# Side-chain changes in an antibody Fv against SH3 domain-binding glutamic acid-rich-like protein

A phenylalanine on a loop of the target, SH3 domain-binding glutamic acid-rich-like protein, is the landmark of this site, and both antibody chains gather around it. All structures and binding effects described here are computed, and none is measured.

Target sequence: MVIRVFIASSSGFVAIKKKQQDVVRFLEANKIEFEEVDITMSEEQRQWMYKNVPPEKKPAQGNPLPPQIFNGDRYCGDYDSFFESKESNTVFSFLGLKPRLTSKVGKSYLILV

Starting Fv: VH: EVQLVESGGGLVQPGRSLRLSCTASGFTFSKYIMDWVRQAPGKGLEWVAEIEGNTVVIHTEYAESVKGRFTISRDDSKSIVYLQMNSLRTEDTALYYCTRLIVRLYDPLIFAYLDVWGKGTTVTVSS VL: DIQMTQSPSSVSASVGDRVTITCRASQSISYGLNWYQQKPGKAPKLLIYKADSLQSGVPSRFSGSGSGTDFTLTISSLQPEDFASYFCQQGVKDPFTFGGGTKVEME

Computed backbone of the complex, before any changes:
Amino acid sequence: MVIRVFIASSSGFVAIKKKQQDVVRFLEANKIEFEEVDITMSEEQRQWMYKNVPPEKKPAQGNPLPPQIFNGDRYCGDYDSFFESKESNTVFSFLGLKPRLTSKVGKSYLILV
Amino acid sequence: EVQLVESGGGLVQPGRSLRLSCTASGFTFSKYIMDWVRQAPGKGLEWVAEIEGNTVVIHTEYAESVKGRFTISRDDSKSIVYLQMNSLRTEDTALYYCTRLIVRLYDPLIFAYLDVWGKGTTVTVSS
Amino acid sequence: DIQMTQSPSSVSASVGDRVTITCRASQSISYGLNWYQQKPGKAPKLLIYKADSLQSGVPSRFSGSGSGTDFTLTISSLQPEDFASYFCQQGVKDPFTFGGGTKVEME
Repeated sequence: MVIRVFIASSSGFVAIKKKQQDVVRFLEANKIEFEEVDITMSEEQRQWMYKNVPPEKKPAQGNPLPPQIFNGDRYCGDYDSFFESKESNTVFSFLGLKPRLTSKVGKSYLILV
Repeated sequence: EVQLVESGGGLVQPGRSLRLSCTASGFTFSKYIMDWVRQAPGKGLEWVAEIEGNTVVIHTEYAESVKGRFTISRDDSKSIVYLQMNSLRTEDTALYYCTRLIVRLYDPLIFAYLDVWGKGTTVTVSS
Repeated sequence: DIQMTQSPSSVSASVGDRVTITCRASQSISYGLNWYQQKPGKAPKLLIYKADSLQSGVPSRFSGSGSGTDFTLTISSLQPEDFASYFCQQGVKDPFTFGGGTKVEME
């Protein structure tokens, strides 16, 4: 399963762009494999995101705002949930990933961040 | 029942400071993005500043004309948004409105509108 | 920045007249246009968002249309309380920008 970050690359909102960048930069810095899914470039992916964000996370009007984070088809959360997971050192659990440690024998390890 | 009430305006000399306050009622203030918009005498409307709500990390944005001089902040426990205005200039003379910003993704467009406005508070910068 | 151009800057009209106000954006904003009414000495009030959606409590004589760069606000039968200034505003890109306004005044 691969982490998917849904973004709007053509958004004119600076706050949304910064949130999207913060998620992507964190994943890059921790060498977590992910793909960006640009909802401005694919109607199919945009509709998939709307459908797959849990009902309790959907706004009363309109559709969920990017960024939205999935692991494969499993919903991880929005920016606020992501930020809270960083602050509480639970971000790997939030992403549905196992913690990383350095192997002592052979190539079996987890890396703690 | 939703209300925004500004205060803190007045007459000041160039280079001085003022702090505007906007008291909100009738809605869950902490969940909403709040903006300041101003209107110079006989002129149109100009967006000034914005502060996010409903987020753990609070972002602020400013018009280029006020960046570095004005600071927007909020106190969610008191339902107040502030505009600290430093190094005031004569071109800052305006009626300042507190506004509530609504941001929505209506497929496929993300856009915003100002659904609630206060009465405004007047700032006059004159020597 | 996206510049918003309103026309006319003023219009003289009588009660019962049909009034049309136009707004042009310097680049496409799709349907991300809002209209505000400002009566003398009062704060602006949201009339229409998303080009054509009436805000709650706004009379049906107000309507909006357009997309892309060209937008229209129409008052189908002007009422005494409609003498005011009207502003368009794009809400798609920071910084949000307003048209210069249109003053609707009694003939």

Binder residues carry HC (heavy chain) or LC (light chain), and residues without a prefix belong to the target. Numbering is sequential along each chain and follows no antibody scheme.

At the start, CDR-H3 and CDR-L3 surround that phenylalanine, F13. CDR-H3 also follows the target loop from Q61 to P66 and reaches the helix bearing R46 and Y50, while CDR-H2 meets K19 and the helical stretch from Y79 to E84. Each variant is built on the reference, meaning the best design so far, and is compared with it.

1. HC I110→V, in CDR-H3, is predicted to bind worse than the starting design, which stays the reference. Isoleucine lies against F13, I16, L65 and P66, whereas valine, one carbon smaller, reaches only F13. The shorter side chain probably leaves this hydrophobic patch underfilled.

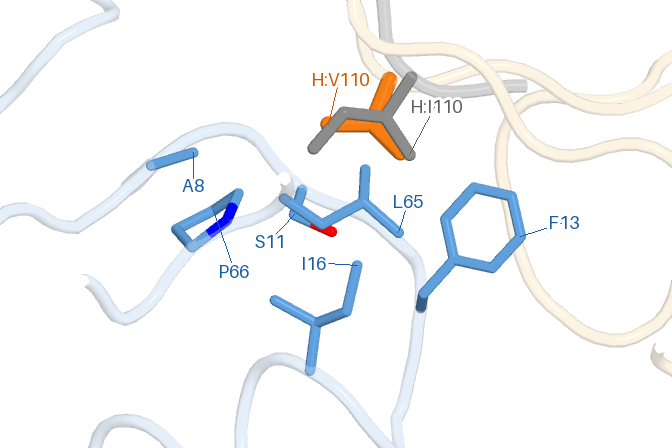
HC I110→V near F13, I16, L65 and P66, with the old side chain in gray, the new one in orange and target residues in blue. Each close-up shows one of several predicted models, with close polar atoms joined by dashes; the description keeps to bonds found in a majority of the models.

2. LC D94→Y, in CDR-L3, has a negative predicted effect. The aspartate residue hydrogen-bonds to the backbones of G12 and V14. Tyrosine trades both bonds for contact with F13, and HC T55 and HC V56 also lose their hold on D80. Aromatic packing seems a poor exchange for these polar links.

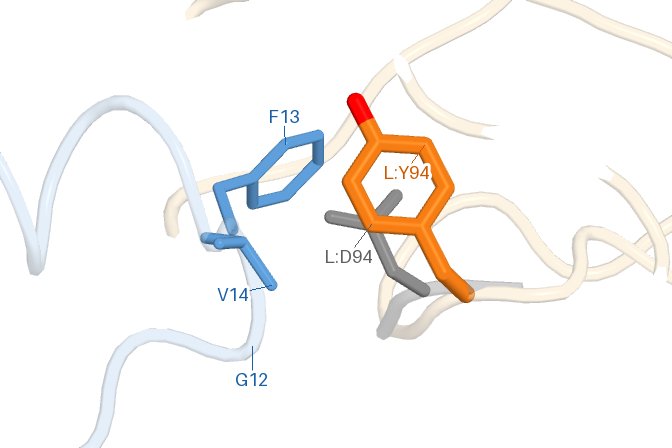
LC D94→Y beside G12, F13 and V14.

3. HC R104→W, in CDR-H3, makes the Fv less likely to bind, by the model. Arginine rests on Q61 and hydrogen-bonds to its backbone. Tryptophan settles against G62 instead, and HC Y106 loses its own contact there. A rigid ring may be unable to follow this loop as flexible arginine does.

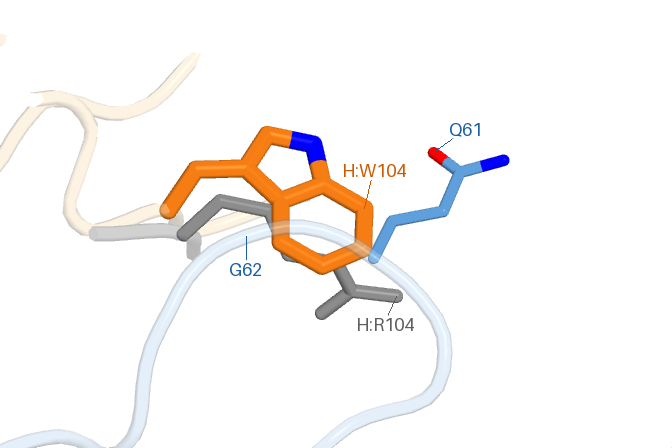
HC R104→W beside Q61 and G62.

4. HC V103→A is predicted to be damaging. Valine spans F13 and L65 from CDR-H3, but alanine keeps only F13, and HC P108 comes away from R46. A lone methyl group appears too small to bridge the two target loops.

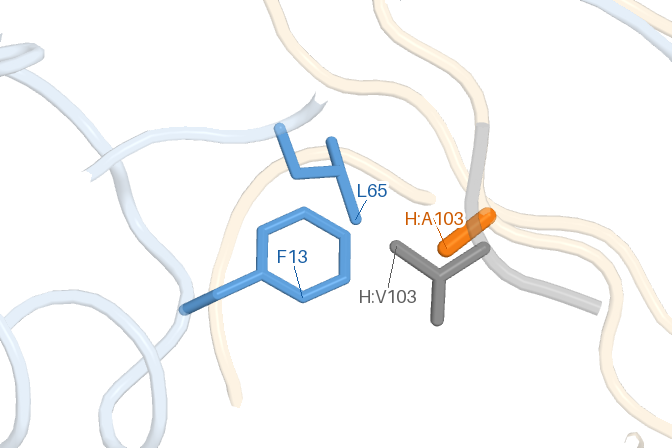
HC V103→A with F13 and L65.

5. HC D107→T, also in CDR-H3, is predicted to bind far worse. Aspartate sits against R46 and Y50, forming a salt bridge with R46 and hydrogen bonds to Q47 and Y50. Losing its charge is a plausible cause, but the variant cannot be placed reliably on the target, so threonine's contacts are unknown.

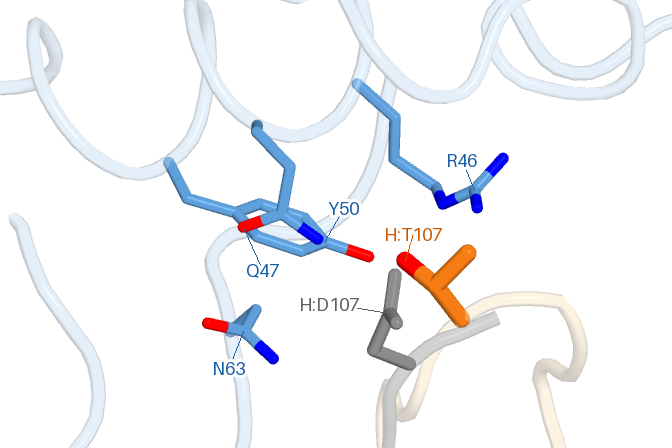
HC D107→T laid onto the earlier design's pose, with R46, Q47, Y50 and N63.

6. HC N54→D, in CDR-H2, is predicted to be tolerated, without a gain, and is not carried forward. Both side chains only graze D80, which may be why an added negative charge matters little.

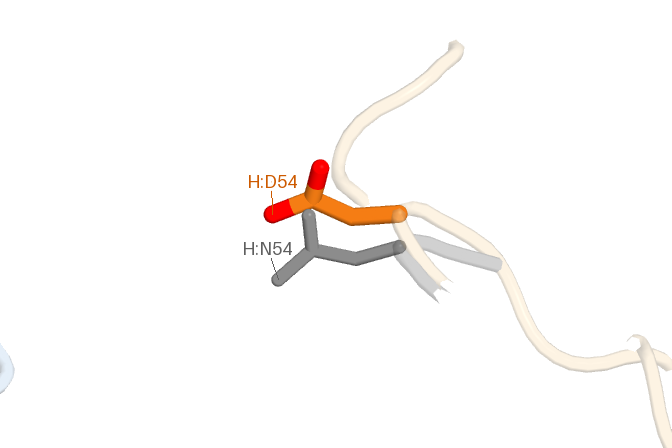
HC N54→D, with no target residue close enough to draw.

7. For HC L105→G, in CDR-H3, the predicted effect is negative. The backbone hydrogen bonds to N63 survive, but leucine's packing against Y50 and N63 disappears. Nearby, HC Y106 leaves G62, and HC D107 loses its packing with R46 and its hydrogen bond to Y50. Glycine probably loosens the loop as well as removing surface.

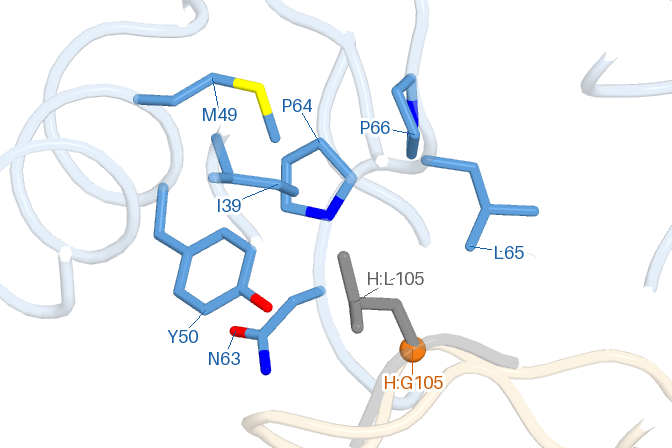
HC L105→G among I39, M49, Y50 and N63 to P66.

8. HC D107→M is predicted to be severely damaging. The polar network with R46, Q47 and Y50 is gone, and methionine lies against T40, S42 and E43 instead. Contacts shift elsewhere too: HC Y32 replaces HC R104 against Q61, and HC T55 loses its bond to D80. This suggests that the binder settles into a different, poorer position.

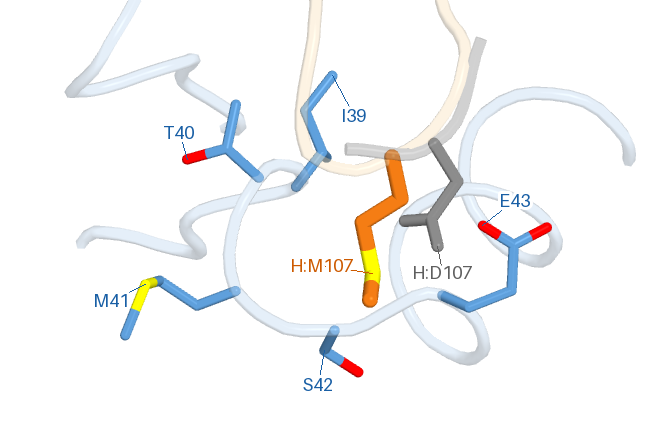
HC D107→M with the old binder laid onto the new pose, near T40, S42 and E43.

9. HC D107→E is predicted to bind worse, though the loss is smaller than with threonine or methionine. Glutamate keeps the Q47 hydrogen bond and touches Y50, but lacks the R46 salt bridge and the Y50 hydrogen bond. Together, the three variants suggest that both charge and reach matter here. The starting design remains the reference.

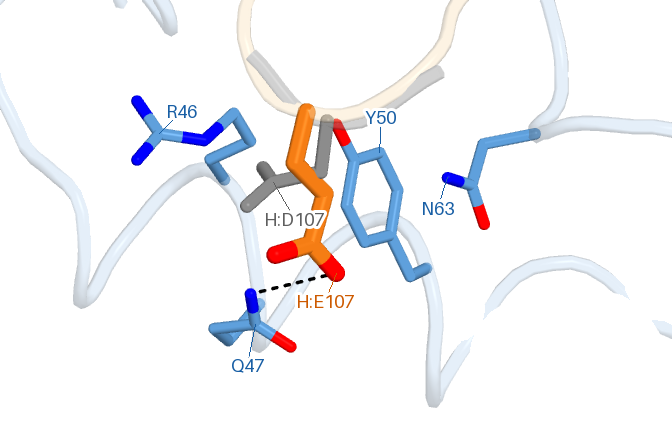
HC D107→E with R46, Q47, Y50 and N63.

10. HC I33→N, in CDR-H1, is predicted to be advantageous, and this variant becomes the reference. Neither residue makes a lasting contact with the target, and the only difference elsewhere is that HC V56 parts from F83. The contacts do not explain the gain.

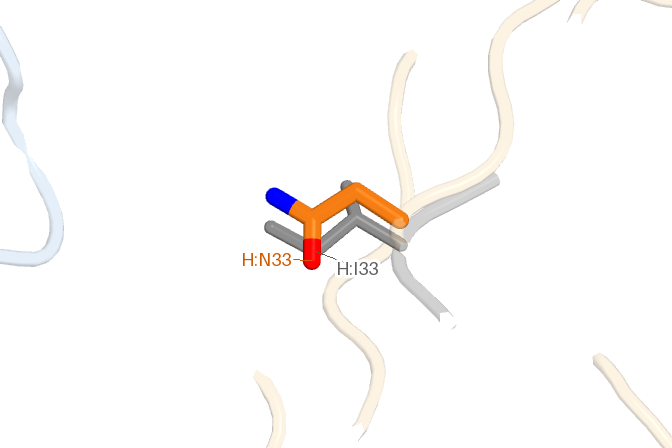
HC I33→N, with no target residue near enough to show.

11. HC V103→Y is less likely to bind than the new reference, by the model. Valine now touches only F13, whereas tyrosine reaches F13, I16 and L65, and LC D94 also gains contact with F13. More contact evidently need not mean a better fit. Since alanine also fares worse, the space probably suits a medium-sized nonpolar side chain.

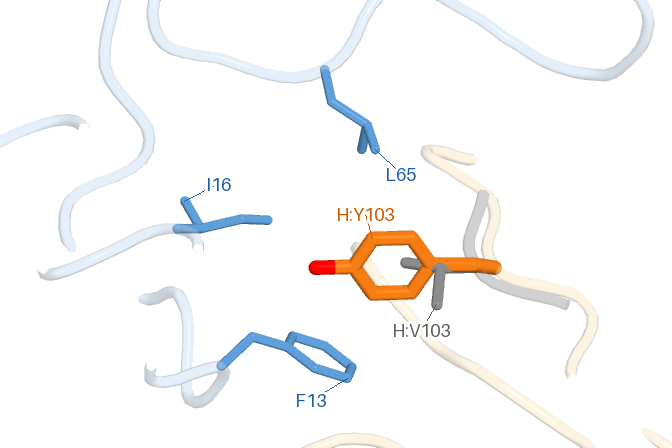
HC V103→Y with F13, I16 and L65.

12. HC H59→F, in CDR-H2, is predicted to be neutral, so histidine stays. Histidine lies against A15 and K19, and phenylalanine adds K18 and Y79. The wider footprint brings no evident benefit.

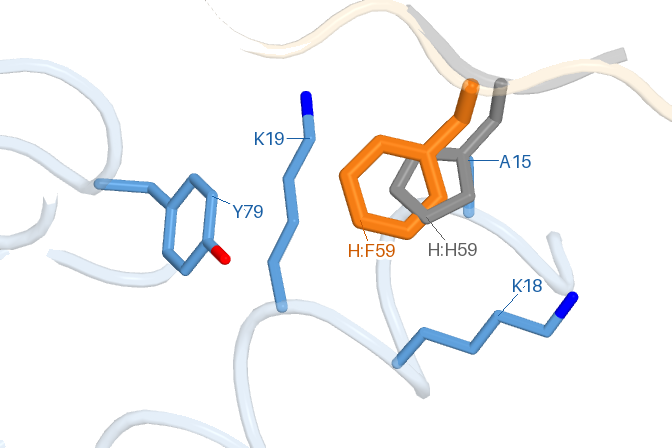
HC H59→F with A15, K18, K19 and Y79.

13. LC V92→M, in CDR-L3, leaves predicted binding about the same and is not kept. Either residue merely brushes G12 and F13, although HC E52 gains a contact with A15. The position seems too peripheral for extra length to help.

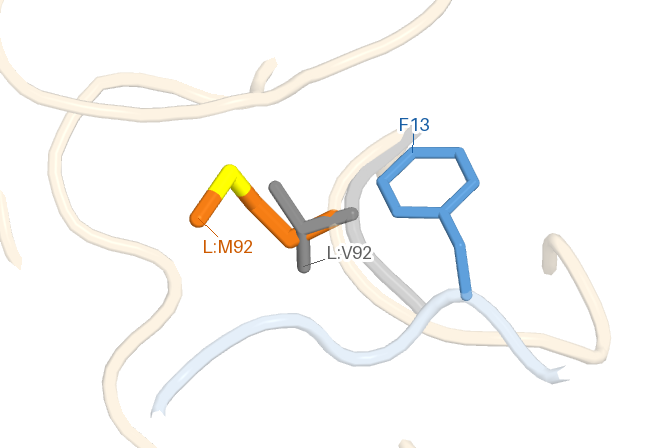
LC V92→M beside F13.

14. HC Y106→E, in CDR-H3, is predicted to bind better and joins HC I33→N in the reference. Tyrosine leans on G62, while glutamate only skims G62 and N63. Around it, HC V103 regains L65 and HC D107 no longer sits close to the like-charged E43, though HC R104 loses its bond to the Q61 backbone. The benefit may come from a resettling of the loop, since glutamate itself touches so little.

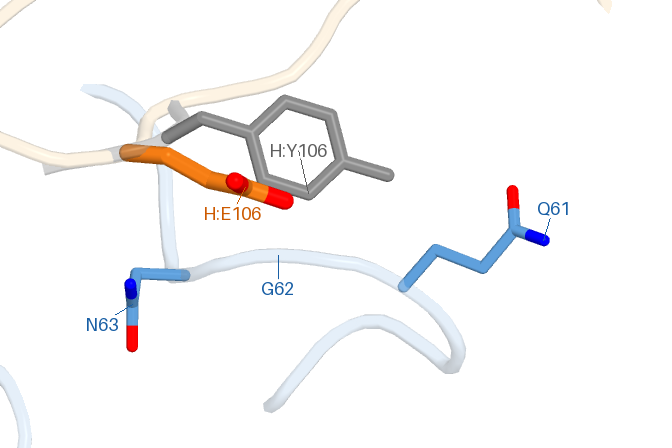
HC Y106→E near Q61, G62 and N63.

15. HC H59→L is predicted to be tolerated but no better, leaving the reference unchanged. Histidine here touches A15 and K18, and leucine adds K19. HC E61 gains a salt bridge with K18, and the HC V57 backbone bonds to D80. As with phenylalanine, the additional contacts yield no clear advantage.

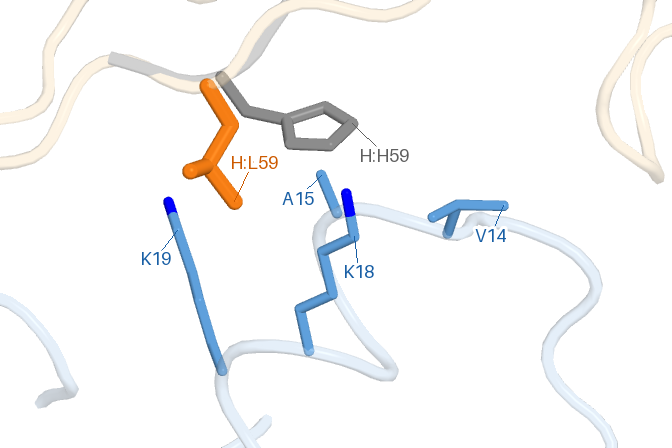
HC H59→L with V14, A15, K18 and K19.

16. HC P108→A, in CDR-H3, has a positive predicted effect and is carried forward. Proline touches R46, whereas alanine touches both T40 and R46, and the backbone of neighboring HC D107 gains hydrogen bonds to R46 and Y50. Removing proline's ring plausibly frees the main chain to fit against this helix.

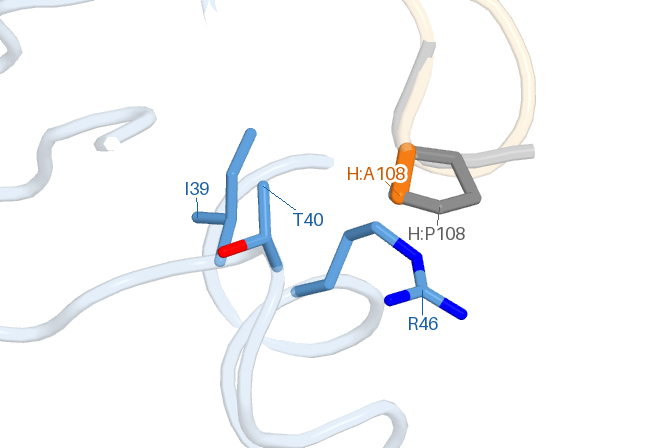
HC P108→A with I39, T40 and R46.

The best design is variant 16, which combines HC I33→N, HC Y106→E and HC P108→A. It is predicted to bind far better than the start, and its interface is modelled with confidence.

Final Fv: VH: EVQLVESGGGLVQPGRSLRLSCTASGFTFSKYNMDWVRQAPGKGLEWVAEIEGNTVVIHTEYAESVKGRFTISRDDSKSIVYLQMNSLRTEDTALYYCTRLIVRLEDALIFAYLDVWGKGTTVTVSS VL: DIQMTQSPSSVSASVGDRVTITCRASQSISYGLNWYQQKPGKAPKLLIYKADSLQSGVPSRFSGSGSGTDFTLTISSLQPEDFASYFCQQGVKDPFTFGGGTKVEME

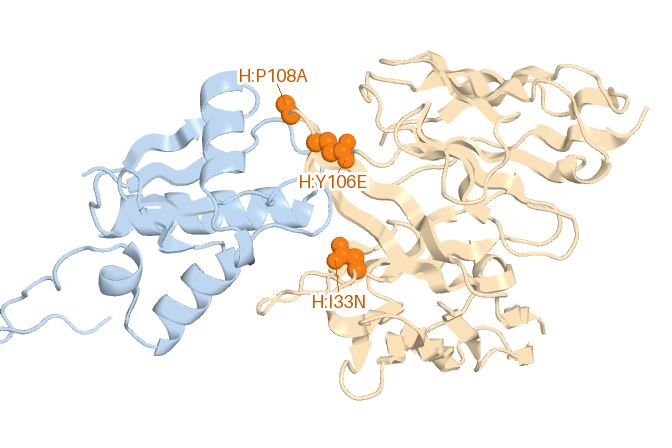
The final complex, with the target in pale blue, the binder in pale orange and the side chains that differ from the start as orange spheres.

Against this target, the predictions favor closely fitted hydrophobic side chains in CDR-H3: isoleucine at HC 110 for F13, I16, L65 and P66, valine at HC 103 between F13 and L65, and leucine at HC 105 against Y50 and N63. They disfavor trimming any of these, or enlarging HC 103 to tyrosine. Along the target's loops they prefer the hydrogen-bonding HC R104 and LC D94 to the aromatic replacements tried.

Aspartate is favored at HC 107, where uncharged replacements cause the largest predicted losses and even glutamate falls short. In the final model it holds R46 and Y50 through its backbone, so its value may extend beyond the original salt bridge. On either side, the predictions prefer glutamate to tyrosine at HC 106 and alanine to proline at HC 108, and away from direct contact they prefer asparagine at HC 33. HC T55, HC V56 and HC V57 cover the helix around D80 but are untested, while HC 54, HC 59 and LC 92 tolerate the changes tried. Overall, the predictions favor preserving the fitted core and its polar anchors while adjusting the residues beside them, and they give no reward for added bulk alone.